# Nanobody Variants Against a Nucleoid-Associated Protein from Phycisphaerales

Target, a nucleoid-associated protein (possibly one domain of it): MFGIKNMGAIASLMGRKDEIKAAAEELGARIAELRIEGQAGGGACRVVVTGKQRVEKVELDPAVCAGLSASEDSRVQAQRLITEATNDALENCQNRIREMVEAEVKRLGLEDLIPAGGGGGLGSIGKLLG

Starting binder, a nanobody: QVQLVESGGGLVQAGGSLRLSCAASGFTISDADMAWYRQAPGKEREWVAAISVLINIIRYADSVKGRFTISRDNAKNTVYLQMNSLKPEDTAVYYCNVQLRIEEYGTKHYWGQGTQVTVSA

Folding the sequences together gives this model.
Amino acid sequence: MFGIKNMGAIASLMGRKDEIKAAAEELGARIAELRIEGQAGGGACRVVVTGKQRVEKVELDPAVCAGLSASEDSRVQAQRLITEATNDALENCQNRIREMVEAEVKRLGLEDLIPAGGGGGLGSIGKLLG
Amino acid sequence: QVQLVESGGGLVQAGGSLRLSCAASGFTISDADMAWYRQAPGKEREWVAAISVLINIIRYADSVKGRFTISRDNAKNTVYLQMNSLKPEDTAVYYCNVQLRIEEYGTKHYWGQGTQVTVSA
């Protein structure tokens, strides 16, 4: 719910509707192009995810591969490295997207309308403006 | 409280050597995957060397292979980076990194404050 302070900000946004929509579309394209790496085991397992939260690549050092077929303990440890690297990549990607959205909101002067950490920030304002 | 404190940086002539130390507290280095990174002015932080304790491997960036050696002293809870045959291109702030499990399927990276290495021609 917007207060009296936000009513002035909303009126200003109406005059900037095309600018804000273009910024949101450009930001979405930049996010879609992201390729973010995560890792585990000192980089022995590396995973790349896209800005759409999809795994693009999994790279395993030969020692990790050998562990998968060796003893039960080695297999469990190798599997754990793959899991940790995947989650590291996903978290890194989420953090990068949040930073990009927050920076763009700040560049546009929209901090008062969008709570920090809101993932849909510019798109939400676009819907409000119609 | 996890802390990493780097030391051992300084000014050295090309061809010289330095040994960096990373003193760790709040966790046991023998159970942790640790790495060295560096960042030159105006450049992105880049990976240099790493120890993976779970699968017992050591990895180096191509630019430092044969010149740098990562090692550890478990009794002192300290990781080292021995840097030999230093080049002006090695000039950077060197950071220690650890990746620790903080929940069942999640990890977190911790960084030290860094130590400056300057290699003069």
């Amino acid at each position: 719910m917007f207060g009296i302070k936000n009513m002035g900000a909303i009126a200003s946004l109406m005059g900037r509707k095309d600018e804000i929509k273009a910024a949101a579309e450009e930001l979405g394209a930049r996010i879609a192009e992201l390729r973010i790496e995560g890792q585990a085991g000192g980089g022995a397992c590396r995973v790349v995810v896209t800005g759409k939260q999809r795994v693009e690549k999994v790279e395993l050092d030969p020692a990790v591969c050998a562990g998968l077929s060796a003893s039960e303990d080695s297999r469990v440890q190798a599997q754990r490295l793959i899991t940790e690297a995947t989650n590291d990549a996903l978290e890194n990607c989420q953090n990068r997207i949040r930073e990009m959205v927050e920076a763009e909101v700040k560049r546009l002067g929209l901090e008062d309308l969008i709570p920090a950490g809101g993932g849909g920030g510019l798109g939400s304002i676009g819907k409000l403006l119609g | 409280q996890v802390q990493l404190v780097e030391s051992g940086g300084g000014l050295v002539q090309a061809g010289g050597s330095l040994r960096l130390s990373c003193a760790a507290s709040g966790f046991t280095i023998s159970d942790a995957d640790m790495a060295w990174y560096r960042q030159a002015p105006g450049k992105e932080r880049e990976w240099v060397a790493a120890i993976s304790v779970l699968i017992n491997i050591i990895r180096y960036a191509d630019s430092v292979k044969g010149r740098f050696t990562i090692s550890r002293d478990n009794a002192k809870n300290t990781v080292y980076l021995q840097m030999n045959s230093l080049k002006p291109e090695d000039t950077a702030v060197y950071y220690c990194n650890v990746q620790l499990r903080i929940e069942e399927y999640g990890t977190k990276h911790y960084w030290g404050q860094g130590t400056q290495v300057t290699v003069s021609a």

Residues are numbered sequentially along each chain. All structures and binding outcomes here are computed, and nothing has been measured.

The modelled site combines a loop and strand, Gln39 to Arg46, with helical residues from Ala63 to Asp88. The loop is rich in glycine and offers exposed backbone. The helices offer a greasy patch around Val64 and Leu81, and charged or polar side chains at Arg80, Glu84, Asn87 and Asp88.

In the starting nanobody, Asp33 (CDR1) hydrogen-bonds to the backbone of target Gly41. From CDR2, Ile55 and Leu54 lie against Leu81, while Arg59 reaches the backbone of Gly42 and Gly43 and forms a salt bridge with Asp61. From CDR3, Gln99 bonds to the backbone of Gln39, Arg101 pairs with Glu84, and His109 bonds to Asp88. The working design, at the outset, is this nanobody.

## 1. V53I/L54I/I55G/Y105F

In the V53I/L54I/I55G/Y105F variant, the bond with the target is predicted to be far weaker than in the working design, which stays unchanged. Binder residues 53 to 55 lie in CDR2 and 105 in CDR3. Before, Leu54 and Ile55 cover target Leu81, and Tyr105 rests on Thr83; afterwards the model finds no reliable placement. Glycine at 55 removes a whole greasy side chain, a plausible cause, but the four substitutions are not separated.

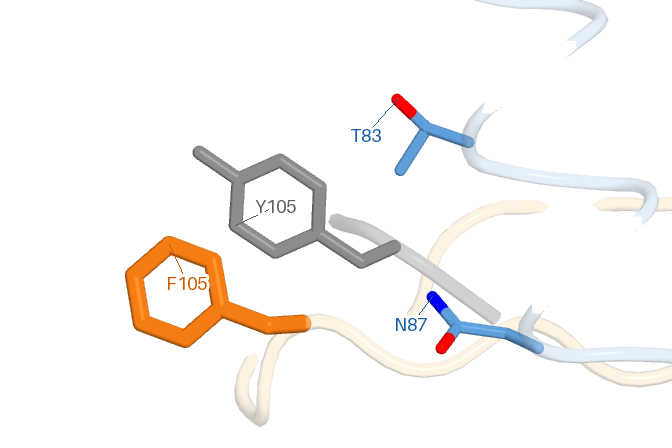
Y105F in close-up, with the old side chain gray, the new one orange, and target residues Thr83 and Asn87 blue. Only one of the repeated predictions is pictured each time, with dashes for its possible hydrogen bonds; a bond that most other predictions lack is treated as absent in the text.

## 2. R59W/R101N/E104N/Y105E

R59W/R101N/E104N/Y105E probably impairs predicted binding, and by a large margin, so the working design stands. Arg59 (CDR2) holds target Asp61 and Arg101 (CDR3) holds Glu84, each through a salt bridge. Tryptophan and asparagine carry no charge to replace them, which may explain the loss of a dependable pose. Glu104 has no lasting contact to lose, and the share due to Y105E is unknown.

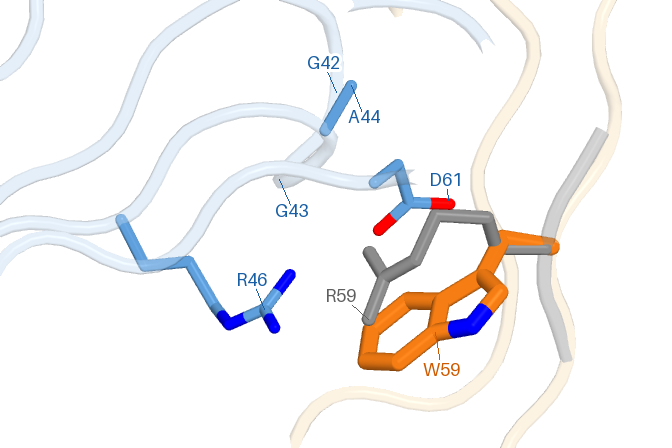
R59W laid onto the earlier design's pose, near target residues Gly42, Gly43, Ala44, Arg46 and Asp61.

## 3. H109N

For the H109N variant, the predicted binding affinity improves, and Asn109 is carried forward. This CDR3 residue hydrogen-bonds to target Asp88 both before and after. Elsewhere, Gln99 settles against Gln39, while Tyr37 loses its hydrogen bond there and Leu54 and Ile55 drift from Leu81. The contacts do not explain the gain; they show only that the smaller asparagine can keep the Asp88 bond.

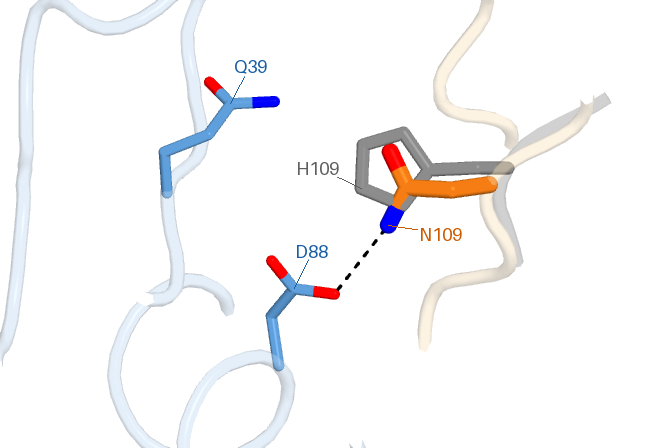
H109N beside target residues Gln39 and Asp88.

## 4. T107V

T107V leaves the predicted hold of the binder on the target, versus the working design, tighter, and Val107 joins Asn109 in it. Thr107, in CDR3, touches target Glu84; Val107 touches both Glu84 and Asp88, and Ile55 regains Leu81. The threonine shows no hydrogen bond to the target, so giving up its hydroxyl for a less polar side chain probably costs little.

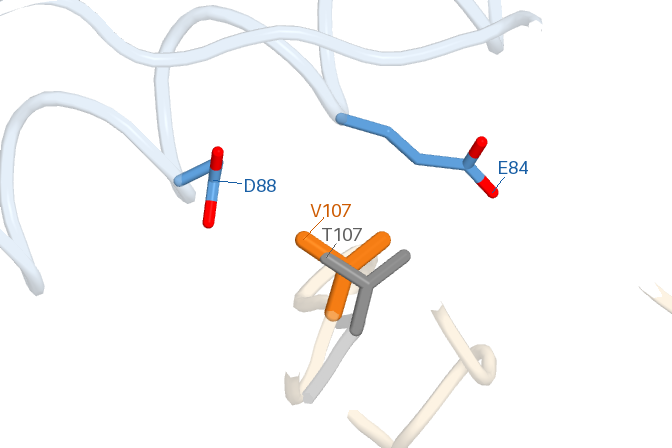
T107V beside target residues Glu84 and Asp88.

## 5. I55L

Basically, I55L pushes predicted binding nowhere, and the working design keeps Ile55. In CDR2, the isoleucine meets target Leu81 alone. Leucine spreads over Val64, Ser74, Gln77, Ala78 and Leu81, and its backbone hydrogen-bonds to Gln77. Against that, Asp33 loses its packing against Gly41 and Arg101 its packing against Arg80. These losses may offset the wider greasy contact.

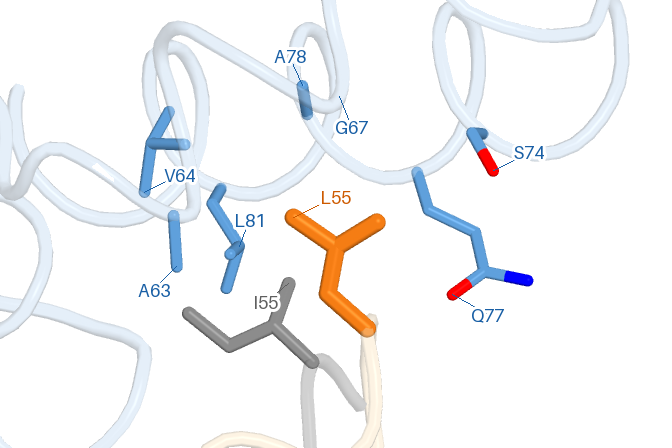
I55L among target residues Ala63, Val64, Gly67, Ser74, Gln77, Ala78 and Leu81.

## 6. G106Y

What is modeled in this case is G106Y, and it appears to leave predicted binding to the target unaffected; Gly106 remains in the working design. This CDR3 glycine only grazes target Asn87, whereas tyrosine lies firmly against it. The added aromatic surface meets a single polar residue, which may be why it earns so little.

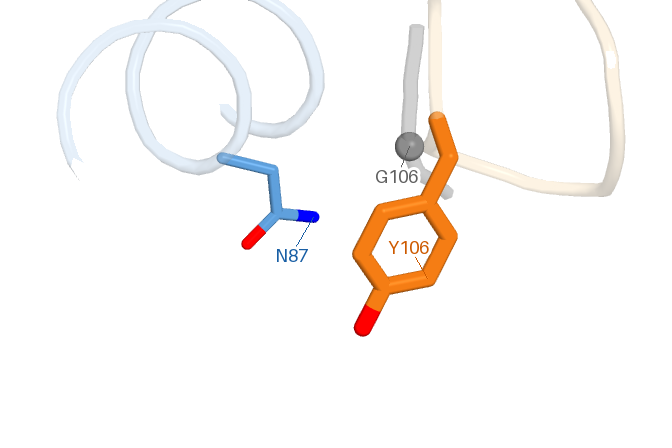
G106Y beside target residue Asn87.

## 7. L54I/I55L/N56G/V107T

In the L54I/I55L/N56G/V107T variant, the bond with the target is predicted to be weaker than in the working design, which is retained. In CDR2, Ile54 rests more firmly on target Gln77 and Leu81, and Leu55 gains Ser74, Gln77 and Ala78 but leaves Leu81. Residue 56 has no lasting contact either way. In CDR3, Thr107 gives up Asp88. Restoring this more polar side chain may contribute, in line with the predicted gain from T107V, but the group hides each share.

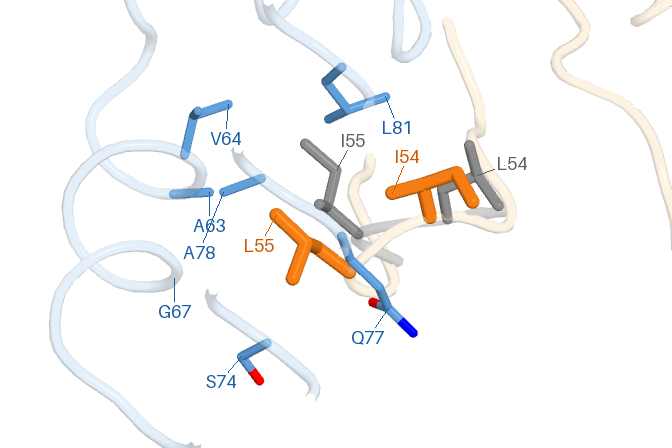
I55L and L54I among target residues Ala63, Val64, Gly67, Ser74, Gln77, Ala78 and Leu81.

## 8. M34V/S52A/I55L/G106Y

M34V/S52A/I55L/G106Y probably improves predicted binding, and all four substitutions enter the working design. Residue 34 (CDR1) has no lasting contact with the target, and Ala52 (CDR2) still touches Gly41 as Ser52 did. Leu55 again covers Val64, Ser74, Gln77, Ala78 and Leu81, and Tyr106 (CDR3) rests on Asn87. I55L and G106Y are each neutral alone, so the gain may come from the combination or from the two changes not tried singly; the contacts cannot say which.

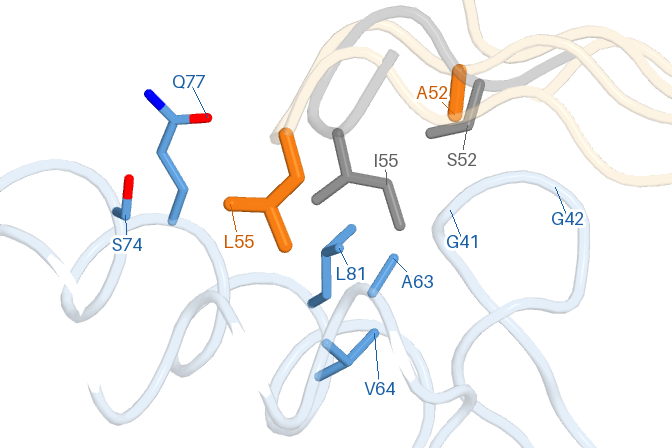
I55L and S52A near target residues Gly41, Gly42, Ala63, Val64, Ser74, Gln77 and Leu81.

## 9. Y106G

For the Y106G variant, the predicted binding affinity holds steady, and the working design keeps Tyr106. The substitution trims the CDR3 tyrosine back to glycine, and its packing against target Asn87 shrinks to a light touch. As with the forward change, the aromatic ring seems to contribute little here, probably because it meets just one polar neighbor.

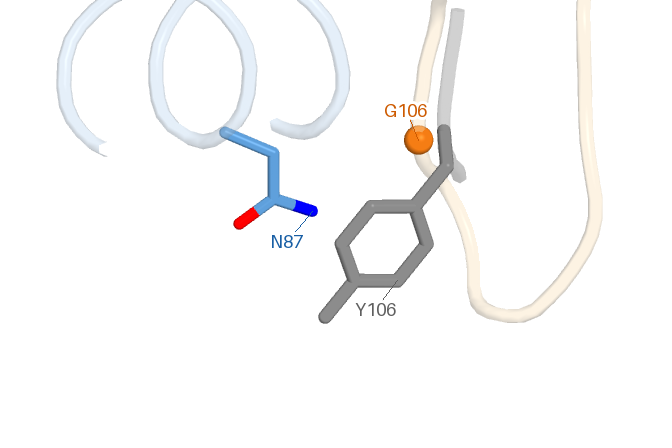
Y106G beside target residue Asn87.

## 10. Y106F

Y106F leaves the predicted hold of the binder on the target, versus the working design, as it was, and Tyr106 stays. Phenylalanine keeps the ring against target Asn87 but drops the hydroxyl, which therefore seems dispensable. Arg59 loses its hydrogen bond to the backbone of Gly43, without a visible penalty overall.

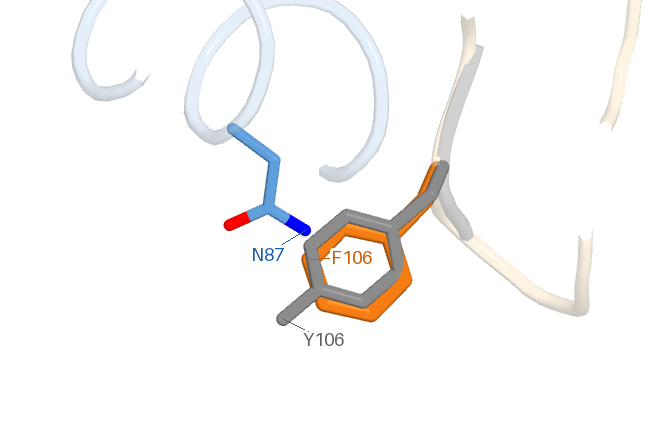
Y106F beside target residue Asn87.

## 11. R101L

Basically, R101L pushes predicted binding downward, and Arg101 stays in the working design. This CDR3 arginine forms a salt bridge with target Glu84, though it also sits near the like-charged Arg80. Leucine still touches Glu84 but cannot pair with its charge. Losing that pairing probably outweighs any relief from Arg80; Arg59 also loses its bond to Gly43.

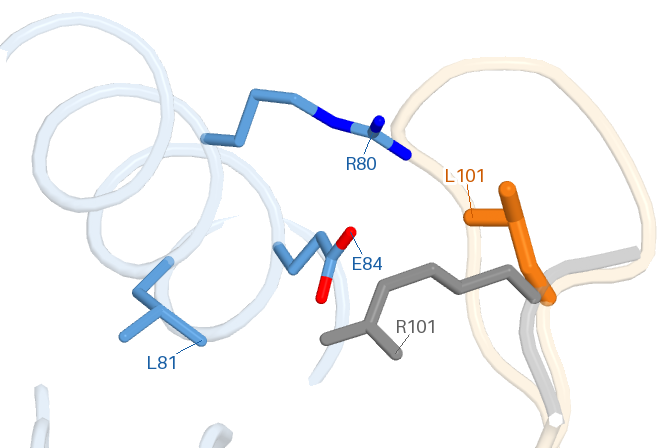
R101L near target residues Arg80, Leu81 and Glu84.

## 12. V53I/L54I/Y106R/N109H

What is modeled in this case is V53I/L54I/Y106R/N109H, and it appears to impair predicted binding to the target; none of it is kept. In CDR2, Ile53 still lacks a lasting contact and Ile54 keeps Gln77, Arg80 and Leu81, while neighboring Leu55 lets go of Leu81. In CDR3, Arg106 gains a salt bridge with target Glu91, and His109 keeps the bond to Asp88. The new charge pair evidently does not rescue the group. Bringing back His109 may hurt, given the predicted gain from H109N, but it is not isolated.

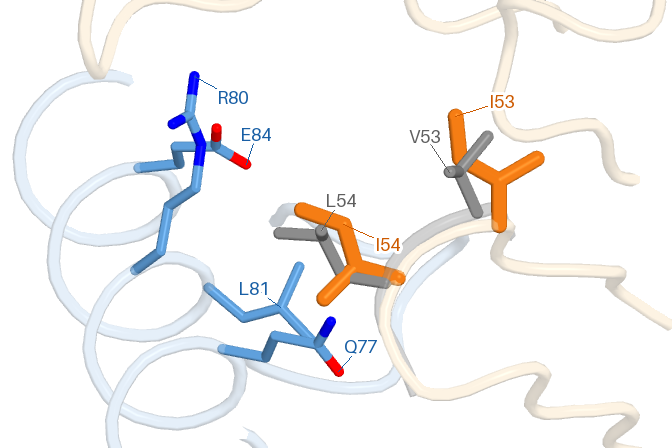
L54I and V53I near target residues Gln77, Arg80, Leu81 and Glu84.

## 13. A50P/R59Y/Y106G/N109T

In the A50P/R59Y/Y106G/N109T variant, the bond with the target is predicted to be far weaker than in the working design, which is untouched. Ala50 and Arg59 belong to CDR2 and meet the glycine loop; residues 106 and 109 belong to CDR3 and meet Asn87 and Asp88. No trustworthy pose remains. Y106G is neutral alone, so suspicion falls on the others, notably R59Y, which removes the positive charge facing Asp61.

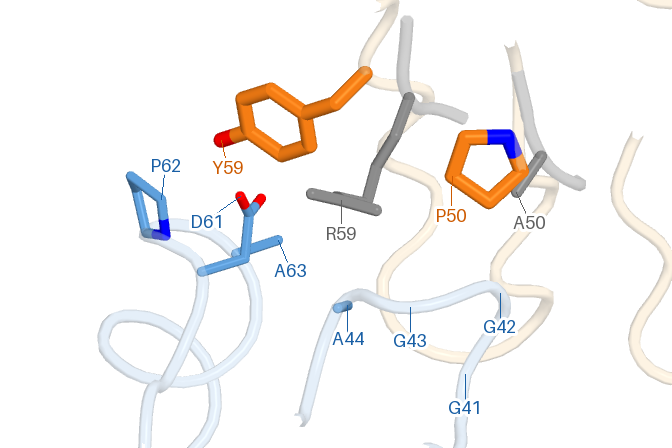
R59Y and A50P laid onto the earlier design's pose, near target residues Gly41, Gly42, Gly43, Ala44, Asp61, Pro62 and Ala63.

## 14. Q99L

Q99L probably impairs predicted binding, so Gln99 remains. In CDR3, the glutamine side chain hydrogen-bonds to the backbone of target Gln39 and lies against that residue. Leucine shifts to Ala40 and cannot form such a bond, a likely reason for the decline. Arg59 also loses its bond to Gly43, a loss seen without penalty in Y106F.

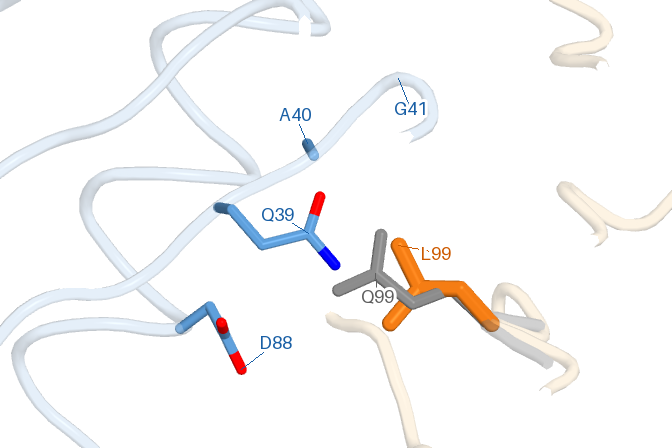
Q99L near target residues Gln39, Ala40, Gly41 and Asp88.

## 15. D33Q

For the D33Q variant, the predicted binding affinity declines steeply, and the working design keeps Asp33. Glutamine, in CDR1, preserves the hydrogen bond to the backbone of target Gly41 and even removes a negative charge from beside Glu84. Arg101, however, no longer rests on Glu84. The listed contacts do not account for so large a drop.

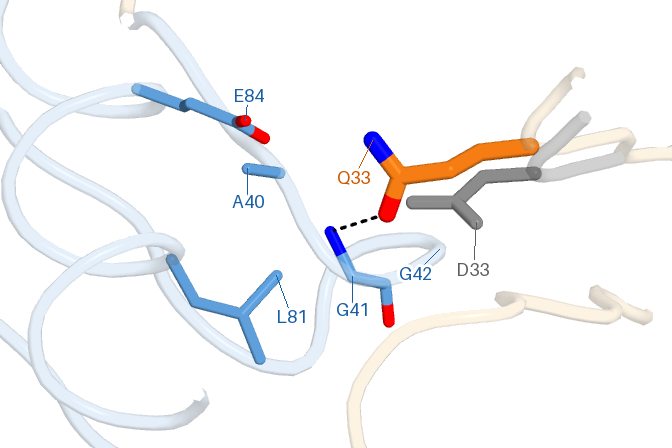
D33Q near target residues Ala40, Gly41, Gly42, Leu81 and Glu84.

## 16. R59Y

R59Y leaves the predicted hold of the binder on the target, versus the working design, far looser, and Arg59 stays. Here the CDR2 substitution stands alone. Arginine bonds to the backbone of Gly42 and Gly43 and pairs with Asp61; with tyrosine, the modelled complex loses its definition. Tyrosine is uncharged and cannot replace the salt bridge, which probably matters more than arginine's closeness to Arg46.

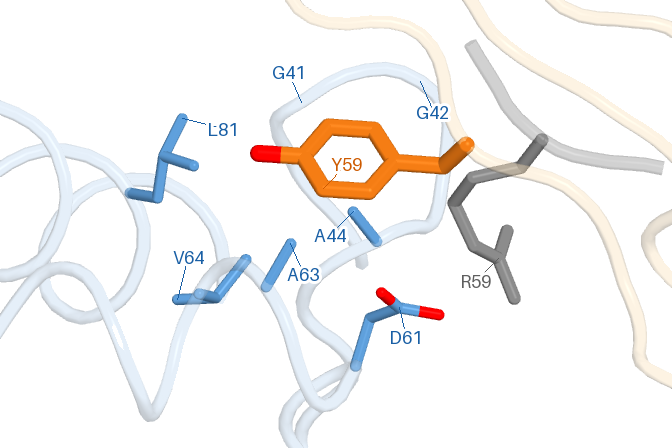
R59Y near target residues Gly41, Gly42, Ala44, Asp61, Ala63, Val64 and Leu81.

## 17. D33I/L55I/R101H/Y106F

Basically, D33I/L55I/R101H/Y106F pushes predicted binding sharply downward, and the working design is unchanged. Asp33 (CDR1) bonds to Gly41, Leu55 (CDR2) covers the greasy patch, and Arg101 and Tyr106 (CDR3) meet Glu84 and Asn87. None of this survives in a credible pose. Y106F is neutral alone, and isoleucine at 55 is tolerated in an earlier background. Isoleucine at 33 cannot hydrogen-bond through its side chain, so D33I is a fair suspect, with R101H another.

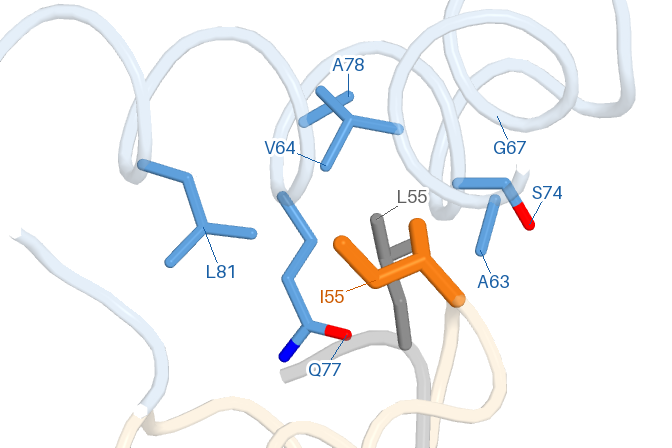
L55I among target residues Ala63, Val64, Gly67, Ser74, Gln77, Ala78 and Leu81.

## The best design

The best design is the M34V/S52A/I55L/G106Y variant, which also carries H109N and T107V. It is predicted to bind far better than the starting nanobody, with moderate confidence in its interface.

Final binder: QVQLVESGGGLVQAGGSLRLSCAASGFTISDADVAWYRQAPGKEREWVAAIAVLLNIIRYADSVKGRFTISRDNAKNTVYLQMNSLKPEDTAVYYCNVQLRIEEYYVKNYWGQGTQVTVSA

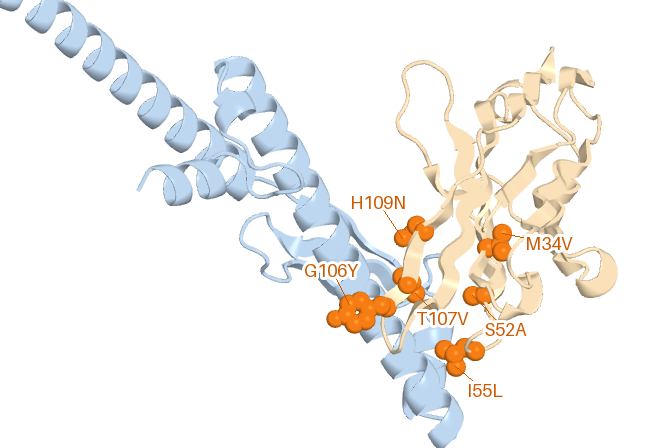
The whole final complex, with the target pale blue, the binder pale orange, and side chains that differ from the start as orange spheres.

## What this target wants from a binder

The predictions favor polar and charged anchors around a greasy center. Position 59 needs arginine for Asp61 and the glycine-loop backbone: tyrosine alone is predicted to be severely damaging, and tryptophan appears only in a group that fares just as badly. Position 101 favors arginine to pair with Glu84, and position 99 favors glutamine for the backbone of Gln39; leucine at either is predicted to weaken binding. Position 33 favors aspartate, though its contacts do not fully explain why.

At 55, a branched greasy side chain suits the patch around Leu81. Leucine and isoleucine fare alike in the one direct comparison, while glycine appears only in a group predicted to bind far worse. Valine at 107 and asparagine at 109 are each favored over the original residue. Position 106 is permissive: glycine, tyrosine and phenylalanine perform alike in the predictions.

The main things to avoid are removing the charge at 59 or 101 and putting a greasy side chain at 99. Proline at 50 remains doubtful, since it was tried only alongside R59Y and two other substitutions.